Target, a thioredoxin domain-containing protein from Gammaproteobacteria: MEALAHDDLHERLARARGVVLLLFTAVGCGVCRQMRAALTQCQALRVIEVDAGLDPALANEFDVFHLPALFVYRDGRYHGPLAVEPLPARIEAGLSALLAAPAQDPP
Starting binder, a nanobody, numbered sequentially along the chain shown: QVKLQESGGGLVQPGGSLRLSCASSVPVFSIWVVGWYRQAPGKQRELVAGIKDTGRTKYADSVKGRFTISRDDAKNTVFLQMNSLTTEDTAVYYCNALDKVGNRLYQYWGQGTQVTVSS

This is the structural model for those sequences.
């Protein structure tokens, strides 16, 4: 799981190959810890983590109202938010459903 | 430490209205996000509406146009006005605060208030 230098997030997302999950978290967020653990159990996922406590402006840009928050990219294209429980099976099923739909305009 | 107390729940007929209140022990304008969540029996807790310190709001699709979240800084309270209620709105409604202190984010929950929509 990669920590992000937030100034170049959009460039990194636009250039990334394959599936990339954008994860918003904060220090002291227990559910965020559960989500990190679940994501590490999922195969072949690249995760870019943004600390919403350190960069609330970026969290606001993505219209984040709760943590953790996940957003899905594939091959530089935005596929939307992923609202799932922090369980590997739920993450994988939700991801498959979201990627079956067309890419969207980024927030 | 943020303390949240919900009120305004109760029994209401379909098509009716309720106004929920979430009183905060700290100034609500200083809280990054205050949200209303609901949980019906056997279902996951879901975000119904949220309001940021900037005043920006967000609503679940199922309540758009019927529910309005608002903030009264003088009363230190966040409200949820619920109109055109249906039986599907029956749930325990919880107030939630995401309060940012330095580089840490703290989450607080109220105890919840029951809303029952029934004939």
């Amino acid at each position: 799981m990669e920590a992000l230098a937030h100034d170049d997030l959009h460039e990194r997302l636009a250039r990334a190959r394959g599936v990339v999950l954008l994860l918003f978290t904060a220090v002291g967020c227990g559910v965020c810890r559960q989500m990190r653990a679940a994501l590490t159990q999922c195969q072949a996922l690249r995760v870019i983590e943004v600390d919403a406590g350190l960069d609330p402006a970026l969290a606001n840009e993505f219209d984040v109202f709760h943590l953790p928050a996940l957003f899905v990219y594939r091959d530089g294209r935005y596929h939307g938010p992923l609202a799932v429980e922090p369980l590997p099976a739920r993450i994988e099923a939700g991801l498959s459903a979201l990627l079956a739909a067309p890419a969207q305009d980024p927030p | 430490q943020v303390k949240l107390q919900e009120s305004g729940g109760g029994l209401v007929q379909p098509g009716g209205s309720l106004r929920l209140s979430c009183a905060s022990s700290v100034p609500v304008f200083s809280i990054w996000v205050v949200g209303w969540y609901r949980q019906a029996p056997g279902k996951q807790r879901e975000l119904v509406a949220g309001i940021k310190d900037t005043g920006r709001t967000k609503y679940a699709d199922s309540v758009k146009g019927r529910f309005t979240i608002s903030r009264d800084d003088a009363k230190n309270t966040v409200f949820l006005q619920m109109n055109s209620l249906t039986t599907e709105d029956t749930a325990v409604y919880y107030c939630n605060a995401l309060d940012k202190v330095g580089n840490r984010l703290y989450q607080y929950w109220g105890q919840g208030t029951q809303v029952t929509v029934s004939s």

Every structure and outcome here is computed by a prediction model; none has been tested in the laboratory.

### Trial 1: G50S/L105I

Q: The parent, meaning the best design so far, is the starting nanobody. Its Gly50, in CDR2, only grazes target Phe65, while Leu105, in CDR3, sits against target Ala26 and Leu67. Would G50S/L105I be a predicted step backward for this binder?

A: Yes, predicted binding worsens by a wide margin, and the parent stays. The model finds no reliable placement for the variant, so there are no new contacts to read. Isoleucine is as greasy as leucine but differently shaped, which may matter at 105; the pair leaves the blame unassigned.

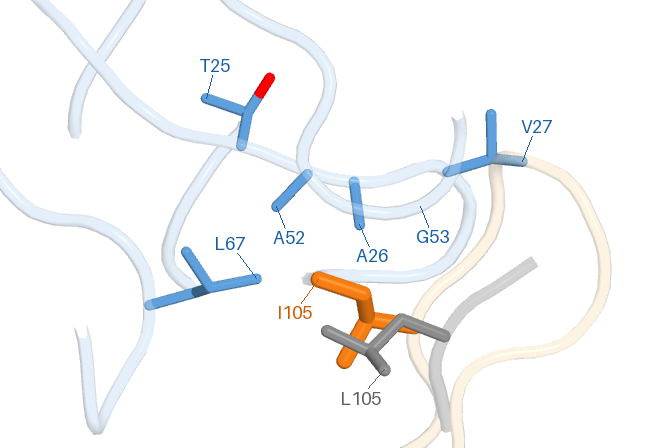
L105I laid onto the parent's pose, with the old side chain gray, the new one orange and target residues, including Ala26, Val27 and Leu67, blue. These views use one predicted model apiece and draw its polar contacts as dashes; the description keeps to bonds found in a majority of the models.

### Trial 2: V33T/R56E

Q: Binder Val33, in CDR1, rests on target Phe65. Arg56, in CDR2, forms a salt bridge with target Asp63. Does the V33T/R56E variant bind the target more tightly than the parent does, by prediction?

A: No, less tightly, and the parent is kept. The predicted pose is too uncertain to show what replaces the old contacts. A likely factor is charge: Glu56 would bring a negative group toward the negative Asp63, where arginine offered a positive one.

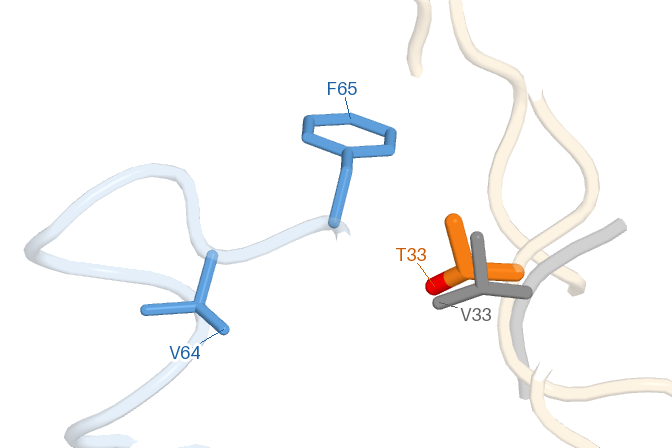
V33T beside target Val64 and Phe65.

### Trial 3: K52E/T57I

Q: Both edits fall in CDR2. Lys52 hydrogen-bonds to target Asn60 and to the backbone of Val64, and also lies against Asn60 and Phe65. Thr57 makes only slight contact with Phe65. Would the K52E/T57I variant be expected to outcompete the parent for the target?

A: No, plausibly it would lose, and heavily. The parent remains in place. Once more the model cannot settle on a binding pose. K52E swaps a positive side chain for a negative one at a well-connected position, which probably hurts, though T57I is not cleared.

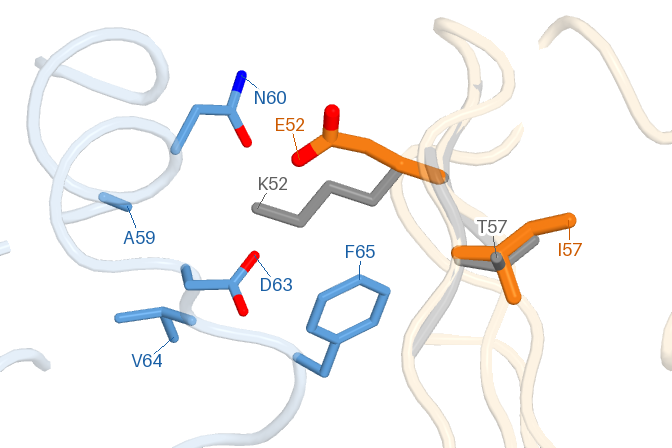
K52E and T57I laid onto the parent's pose, near target Asn60, Asp63, Val64 and Phe65.

### Trial 4: F29S/L98Y

Q: Phe29, in CDR1, has no steady contact with the target. Leu98, in CDR3, lightly touches target Phe65, His66 and Leu67. Would F29S/L98Y likely compromise the predicted hold of the binder on the target?

A: Unlikely; the hold would probably tighten. Both edits are carried forward into a new parent. Tyr98 now lies against His66 and Leu67 and hydrogen-bonds to the backbone of Leu67. Binder Trp32 gains Ala52, Val64 and Leu67 but leaves Pro56, and Lys100 lets go of Gly53 and Pro56. Tyrosine offers both an aromatic ring and a polar hydroxyl, which may suit this spot. Ser29 touches nothing steadily, so its share is unknown.

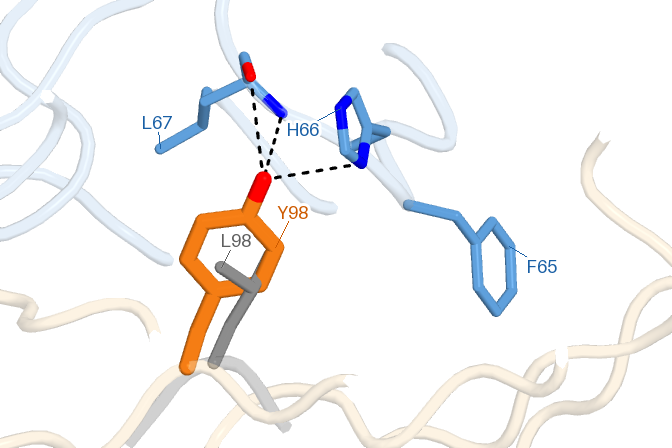
L98Y beside target Phe65, His66 and Leu67.

### Trial 5: W32N/Y98F

Q: In the parent, Trp32 of CDR1 packs against target Ala52, Ala59, Val64 and Leu67 and hydrogen-bonds to Asn60. Tyr98 holds His66 and Leu67 as just described. Relative to the parent, would W32N/Y98F be expected to raise or lower binding to the target?

A: Lower it, most likely, and by a lot; the parent stands. No dependable pose emerges. Asparagine is much smaller than tryptophan and not aromatic, while phenylalanine lacks tyrosine's hydroxyl. Either loss could contribute, and the pair cannot separate them.

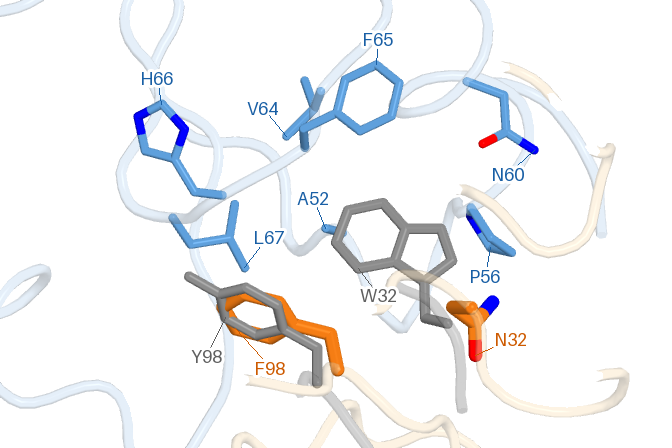
W32N and Y98F near target Asn60, Val64, His66 and Leu67.

### Trial 6: L105F/Y106T

Q: Leu105 now packs against target Ala26, Ala52 and Gly53. Its CDR3 neighbor Tyr106 has no steady target contact. True or false: L105F/Y106T would boost the binder's predicted affinity for the target.

A: False; predicted affinity goes down, and the parent is unchanged. Phe105 actually keeps leucine's contacts, adds Leu67 and forms a backbone-to-backbone hydrogen bond with Val27. Lys100 and Asn103 also gain Gly53. But Trp32 loses Ala52, Ala59 and its hydrogen bond to Asn60. The bulkier phenylalanine may disturb the tryptophan's fit. Thr106, like Tyr106, touches nothing steadily.

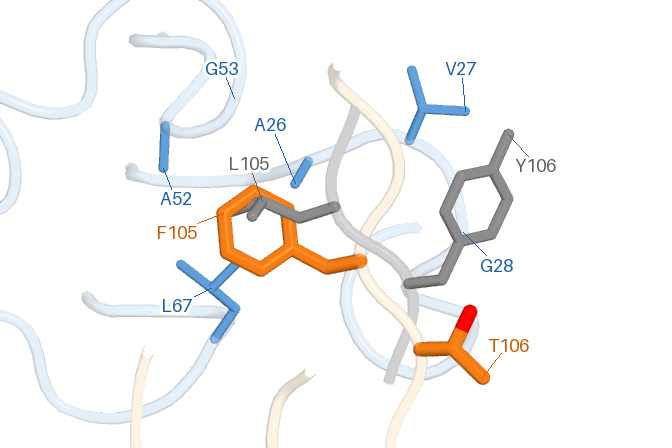
L105F and Y106T near target Ala26, Val27, Gly53 and Leu67.

### Trial 7: R56Y/Y98D

Q: Arg56 still forms its salt bridge with target Asp63, and Tyr98 still engages His66 and the backbone of Leu67. Would R56Y/Y98D be a predicted step backward for this binder?

A: Yes, predicted binding worsens greatly, so neither edit is kept. The model offers no pose worth reading. Tyr56 cannot supply arginine's positive charge, and Asp98 replaces an aromatic ring with a small charged group; both changes plausibly cost something.

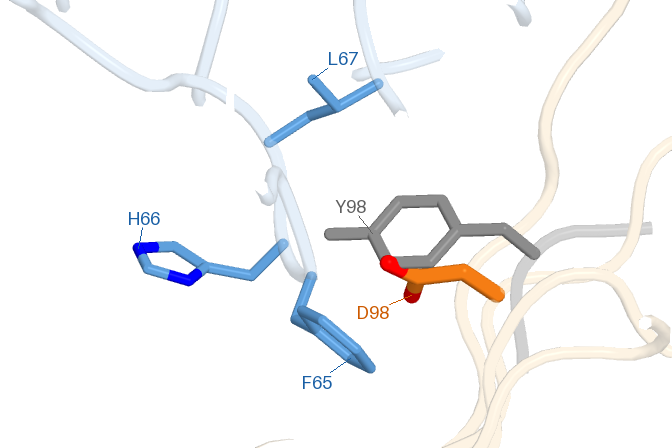
Y98D beside target Phe65, His66 and Leu67.

### Trial 8: W32I/L105V

Q: Trp32 spans target Ala52, Ala59, Val64 and Leu67 and hydrogen-bonds to Asn60. Leu105 covers Ala26, Ala52 and Gly53. Does the W32I/L105V variant bind the target more tightly than the parent does, by prediction?

A: No, less tightly, and the parent holds its place. Val105 keeps leucine's contacts, and its backbone hydrogen-bonds with the backbone of Val27 and to Asp51. Ile32, however, has no steady contact. Isoleucine is smaller than tryptophan and its side chain cannot hydrogen-bond, which probably outweighs the gains at 105.

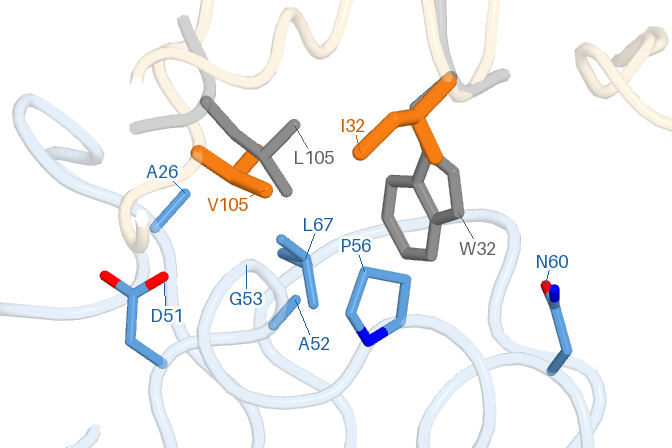
W32I and L105V near target Ala26, Asp51, Ala52, Asn60 and Leu67.

### Trial 9: Y98L/N103S

Q: Tyr98 packs on target His66 and Leu67 and hydrogen-bonds to the backbone of Leu67. Asn103, also in CDR3, lies on target Leu54. Would the Y98L/N103S variant be expected to outcompete the parent for the target?

A: No, plausibly it would lose; the parent is retained. Leu98 just brushes Phe65 and His66, and Ser103 just brushes Gly53 and Leu54. Lys100 gains Gly53 and Pro56, but Trp32 loses Val64 and Leu67, and Leu105 loses Ala52. Leucine's side chain cannot replace tyrosine's hydrogen bond, a likely part of the cost.

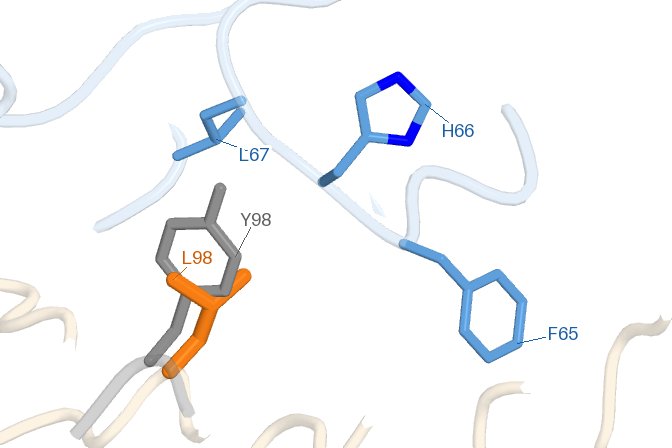
Y98L beside target Phe65, His66 and Leu67.

### Trial 10: V33I/N103R

Q: Val33 rests on target Phe65, and Asn103 on target Leu54. Would V33I/N103R likely compromise the predicted hold of the binder on the target?

A: Unlikely; the hold probably stays the same. With no gain, the edits are not carried forward. Ile33 still meets Phe65 and Arg103 still meets Leu54, while Trp32 picks up Pro56 and gives up Val64 and Leu67. Isoleucine is a close greasy relative of valine, so an even result there is unsurprising.

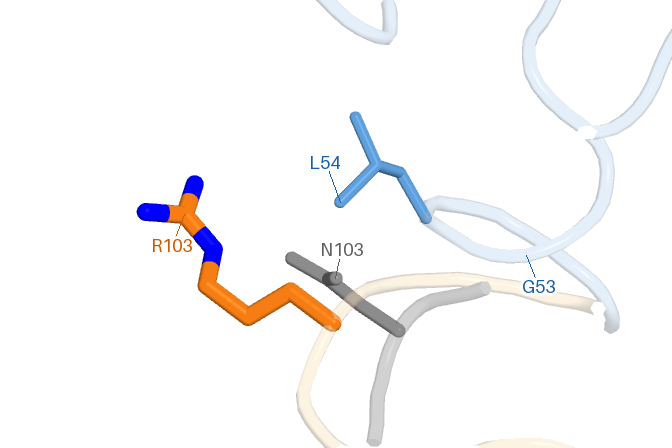
N103R beside target Gly53 and Leu54.

### Trial 11: D53S/T57V

Q: Both edits are in CDR2. Asp53 has no steady target contact, and Thr57 makes slight contact with target Phe65. Relative to the parent, would D53S/T57V be expected to raise or lower binding to the target?

A: Raise it, most likely, and both edits join the new parent. Yet Ser53 still touches nothing steadily and Val57 still only skims Phe65. Trp32 gains Pro56 but loses Val64 and Leu67. These contacts do not explain the improvement; valine being greasier than threonine near Phe65 may help a little.

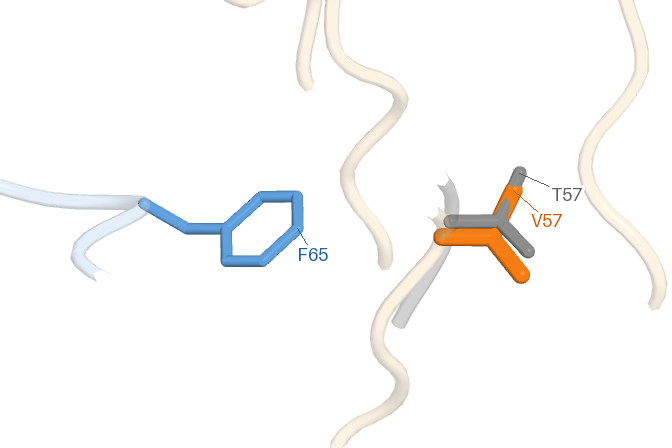
T57V beside target Phe65.

### Trial 12: G50R/R56L

Q: Gly50 grazes target Phe65. Arg56 pairs with Asp63 through a salt bridge and also lies on Phe65. True or false: G50R/R56L would boost the binder's predicted affinity for the target.

A: False; predicted affinity goes down sharply, and the parent remains. The variant's pose cannot be trusted. Leu56 has no charge with which to answer Asp63, a probable loss, though the large side chain introduced at 50 may matter as well.

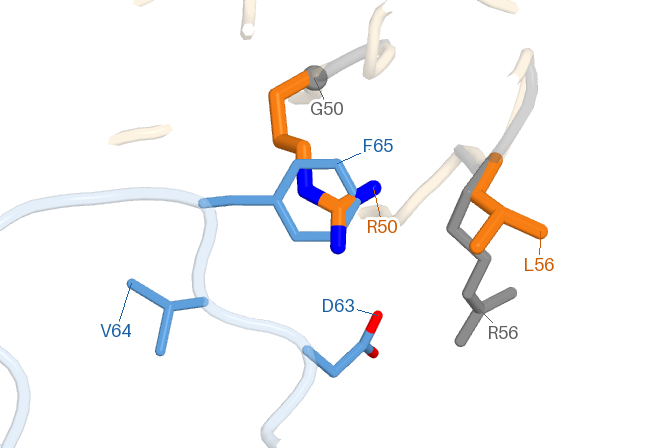
G50R and R56L laid onto the parent's pose, near target Asp63, Val64 and Phe65.

### Trial 13: V57I/R104T

Q: Val57 skims target Phe65, and Arg104, in CDR3, makes slight contact with target Val27. Would V57I/R104T be a predicted step backward for this binder?

A: No, more like standing still, so the parent is left as it was. Ile57 still skims Phe65, and Thr104 lightly touches Val27 and Gly28. Both positions contribute little contact before or after, which fits the level result.

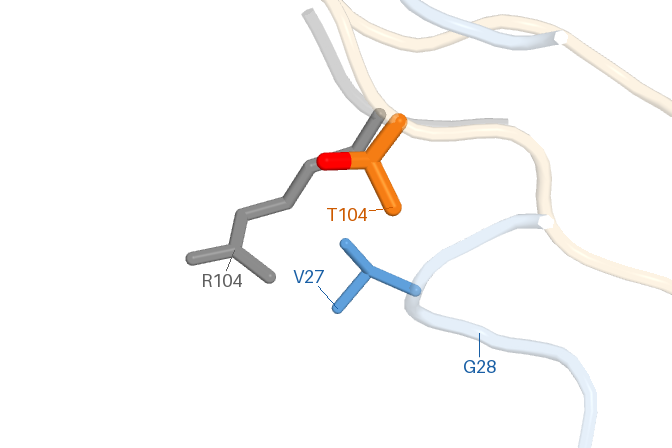
R104T beside target Val27 and Gly28.

### Trial 14: V33W/Y98Q

Q: Val33 rests on target Phe65. Tyr98 now hydrogen-bonds to His66 as well as to the backbone of Leu67, and packs on both residues. Does the V33W/Y98Q variant bind the target more tightly than the parent does, by prediction?

A: No, far less tightly, and the parent carries on. The model reaches no firm pose. Tryptophan is much larger than valine and may not fit at 33, while glutamine is polar but lacks tyrosine's aromatic ring. The trial does not separate these effects.

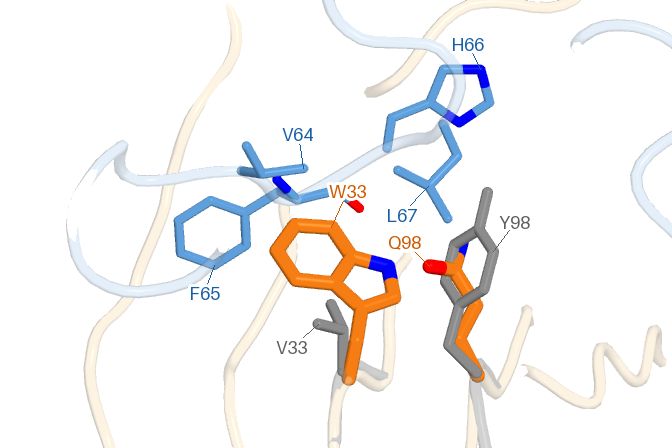
V33W and Y98Q laid onto the parent's pose, near target Phe65, His66 and Leu67.

### Trial 15: Y98V/L105R

Q: Tyr98 keeps its hold on target His66 and Leu67, and Leu105 packs against target Ala26 and Ala52. Would the Y98V/L105R variant be expected to outcompete the parent for the target?

A: No, plausibly it would lose by a wide margin; the parent stays. Its placement on the target is unresolved. Arg105 would put a charge where a greasy side chain met alanines, and Val98 has neither ring nor hydroxyl, so either edit could be costly.

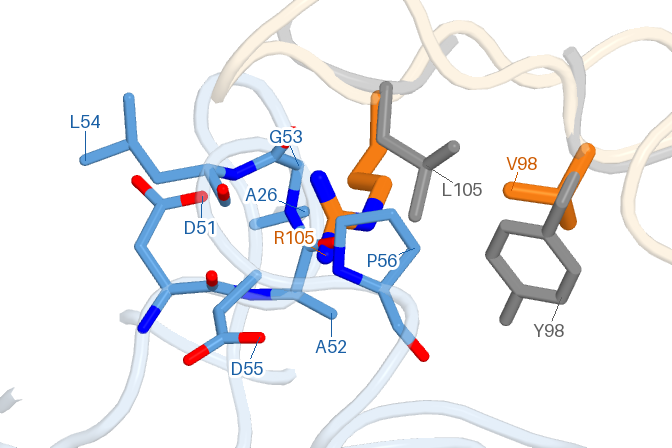
Y98V and L105R laid onto the parent's pose, near target Ala26, Asp51, Ala52 and Gly53.

### Trial 16: D99G/K100F

Q: These CDR3 neighbors differ: Asp99 has no steady target contact, while Lys100 lies on target Pro56. Would D99G/K100F likely compromise the predicted hold of the binder on the target?

A: Unlikely; the hold would probably tighten, and by a large step. Both edits enter the new parent. Phe100 packs against Ala26, Ala52 and Gly53. Trp32 regains Val64 and Leu67 while leaving Pro56, and Asn103 adds Gly53. There are losses too: Gln44's hydrogen bond to Glu85 and Tyr98's packing on Leu67. A greasy aromatic ring probably suits this alanine-lined surface better than a charged lysine. Gly99 makes no steady contact, so its part is unclear.

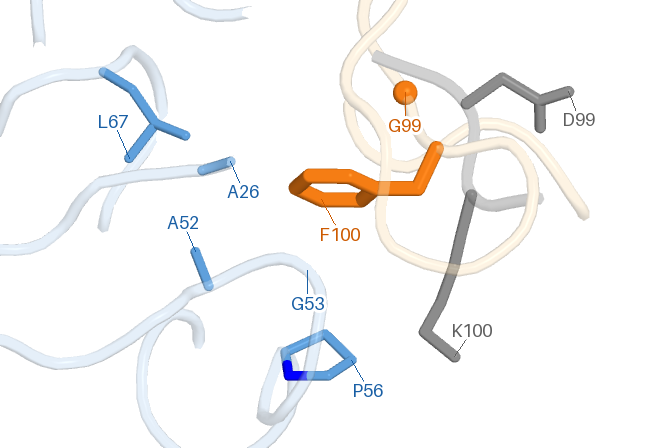
D99G and K100F near target Ala26, Ala52, Gly53 and Pro56.

### Trial 17: W32L/L105I

Q: Trp32 packs on target Ala59, Val64 and Leu67 and hydrogen-bonds to Asn60. Leu105 packs on Cys29 and Leu67 and shares a backbone-to-backbone hydrogen bond with Val27. Relative to the parent, would W32L/L105I be expected to raise or lower binding to the target?

A: Lower it, most likely, and by a lot; the parent is unchanged. Leu32 has no steady contact. Ile105 keeps the Val27 bond and Cys29, gains Ala26 and Gly28, and loses Leu67. Elsewhere, Gln44 packs on Glu85, Lys58 hydrogen-bonds to the backbone of Asp63, and Tyr98 gains Phe65 but loses its bond to the backbone of Leu67. Leucine lacks tryptophan's broad aromatic surface, probably a main cost.

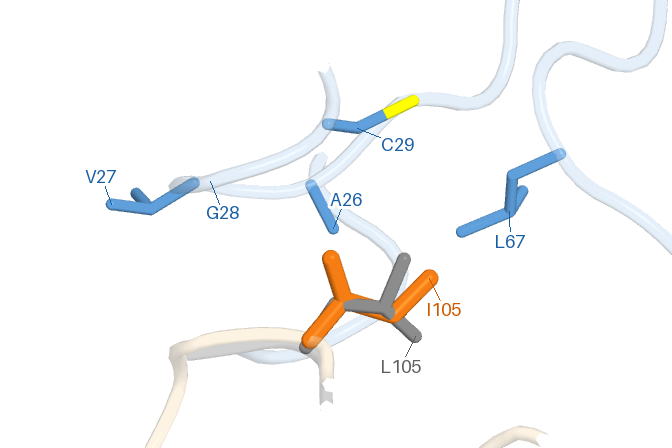
L105I near target Ala26, Val27, Cys29 and Leu67.

### The final design

The last parent is the overall best, predicted to bind far better than the starting nanobody. It carries F29S/L98Y, D53S/T57V and D99G/K100F.

Final binder: QVKLQESGGGLVQPGGSLRLSCASSVPVSSIWVVGWYRQAPGKQRELVAGIKSTGRVKYADSVKGRFTISRDDAKNTVFLQMNSLTTEDTAVYYCNAYGFVGNRLYQYWGQGTQVTVSS

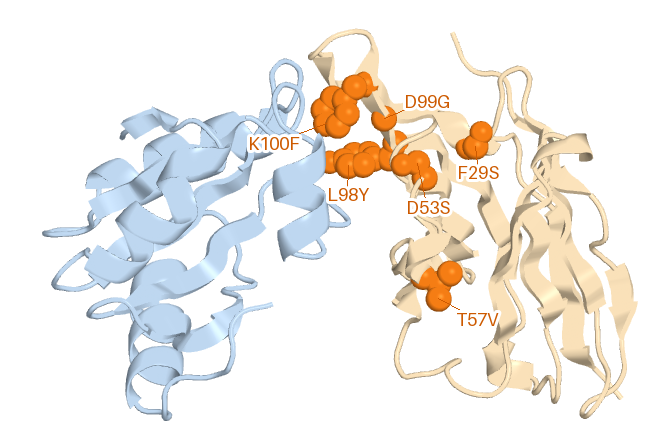
The whole final complex, with the target pale blue, the binder pale orange and the side chains that differ from the start shown as orange spheres.

### What this target wants from a binder

The predictions favor an aromatic core. Trp32 reaches Ala59, Asn60, Val64 and Leu67, and every replacement tried there, asparagine, isoleucine or leucine, falls behind, though always alongside another edit. Tyr98 serves His66 and the backbone of Leu67; phenylalanine, aspartate, leucine, glutamine and valine all lose in paired trials, so keeping both ring and hydroxyl looks prudent. Phe100 against Ala26, Ala52 and Gly53 accompanies the largest gain, shared with D99G.

Around that core, charge should match the target. Arg56 faces Asp63, and glutamate, tyrosine and leucine all fare worse in its place. Lys52 serves Asn60 and the backbone of Val64, and its one tested swap, to glutamate, comes with a heavy loss.

At 33, a modest greasy side chain suits Phe65: isoleucine holds level with valine, while variants with threonine or tryptophan lose. At 105, leucine is the safest choice, since isoleucine, phenylalanine, valine and arginine all appear in losing pairs, even when contacts there look good. Gly50 is best left alone, with the same caution about pairs. Positions 57 and 104 look more tolerant: V57I/R104T changes little.

Above all, avoid trading away the aromatic residues at 32 and 98 or placing negative charge at 52 or 56. Because edits came in pairs, these remain leanings of the predictions, not proven rules.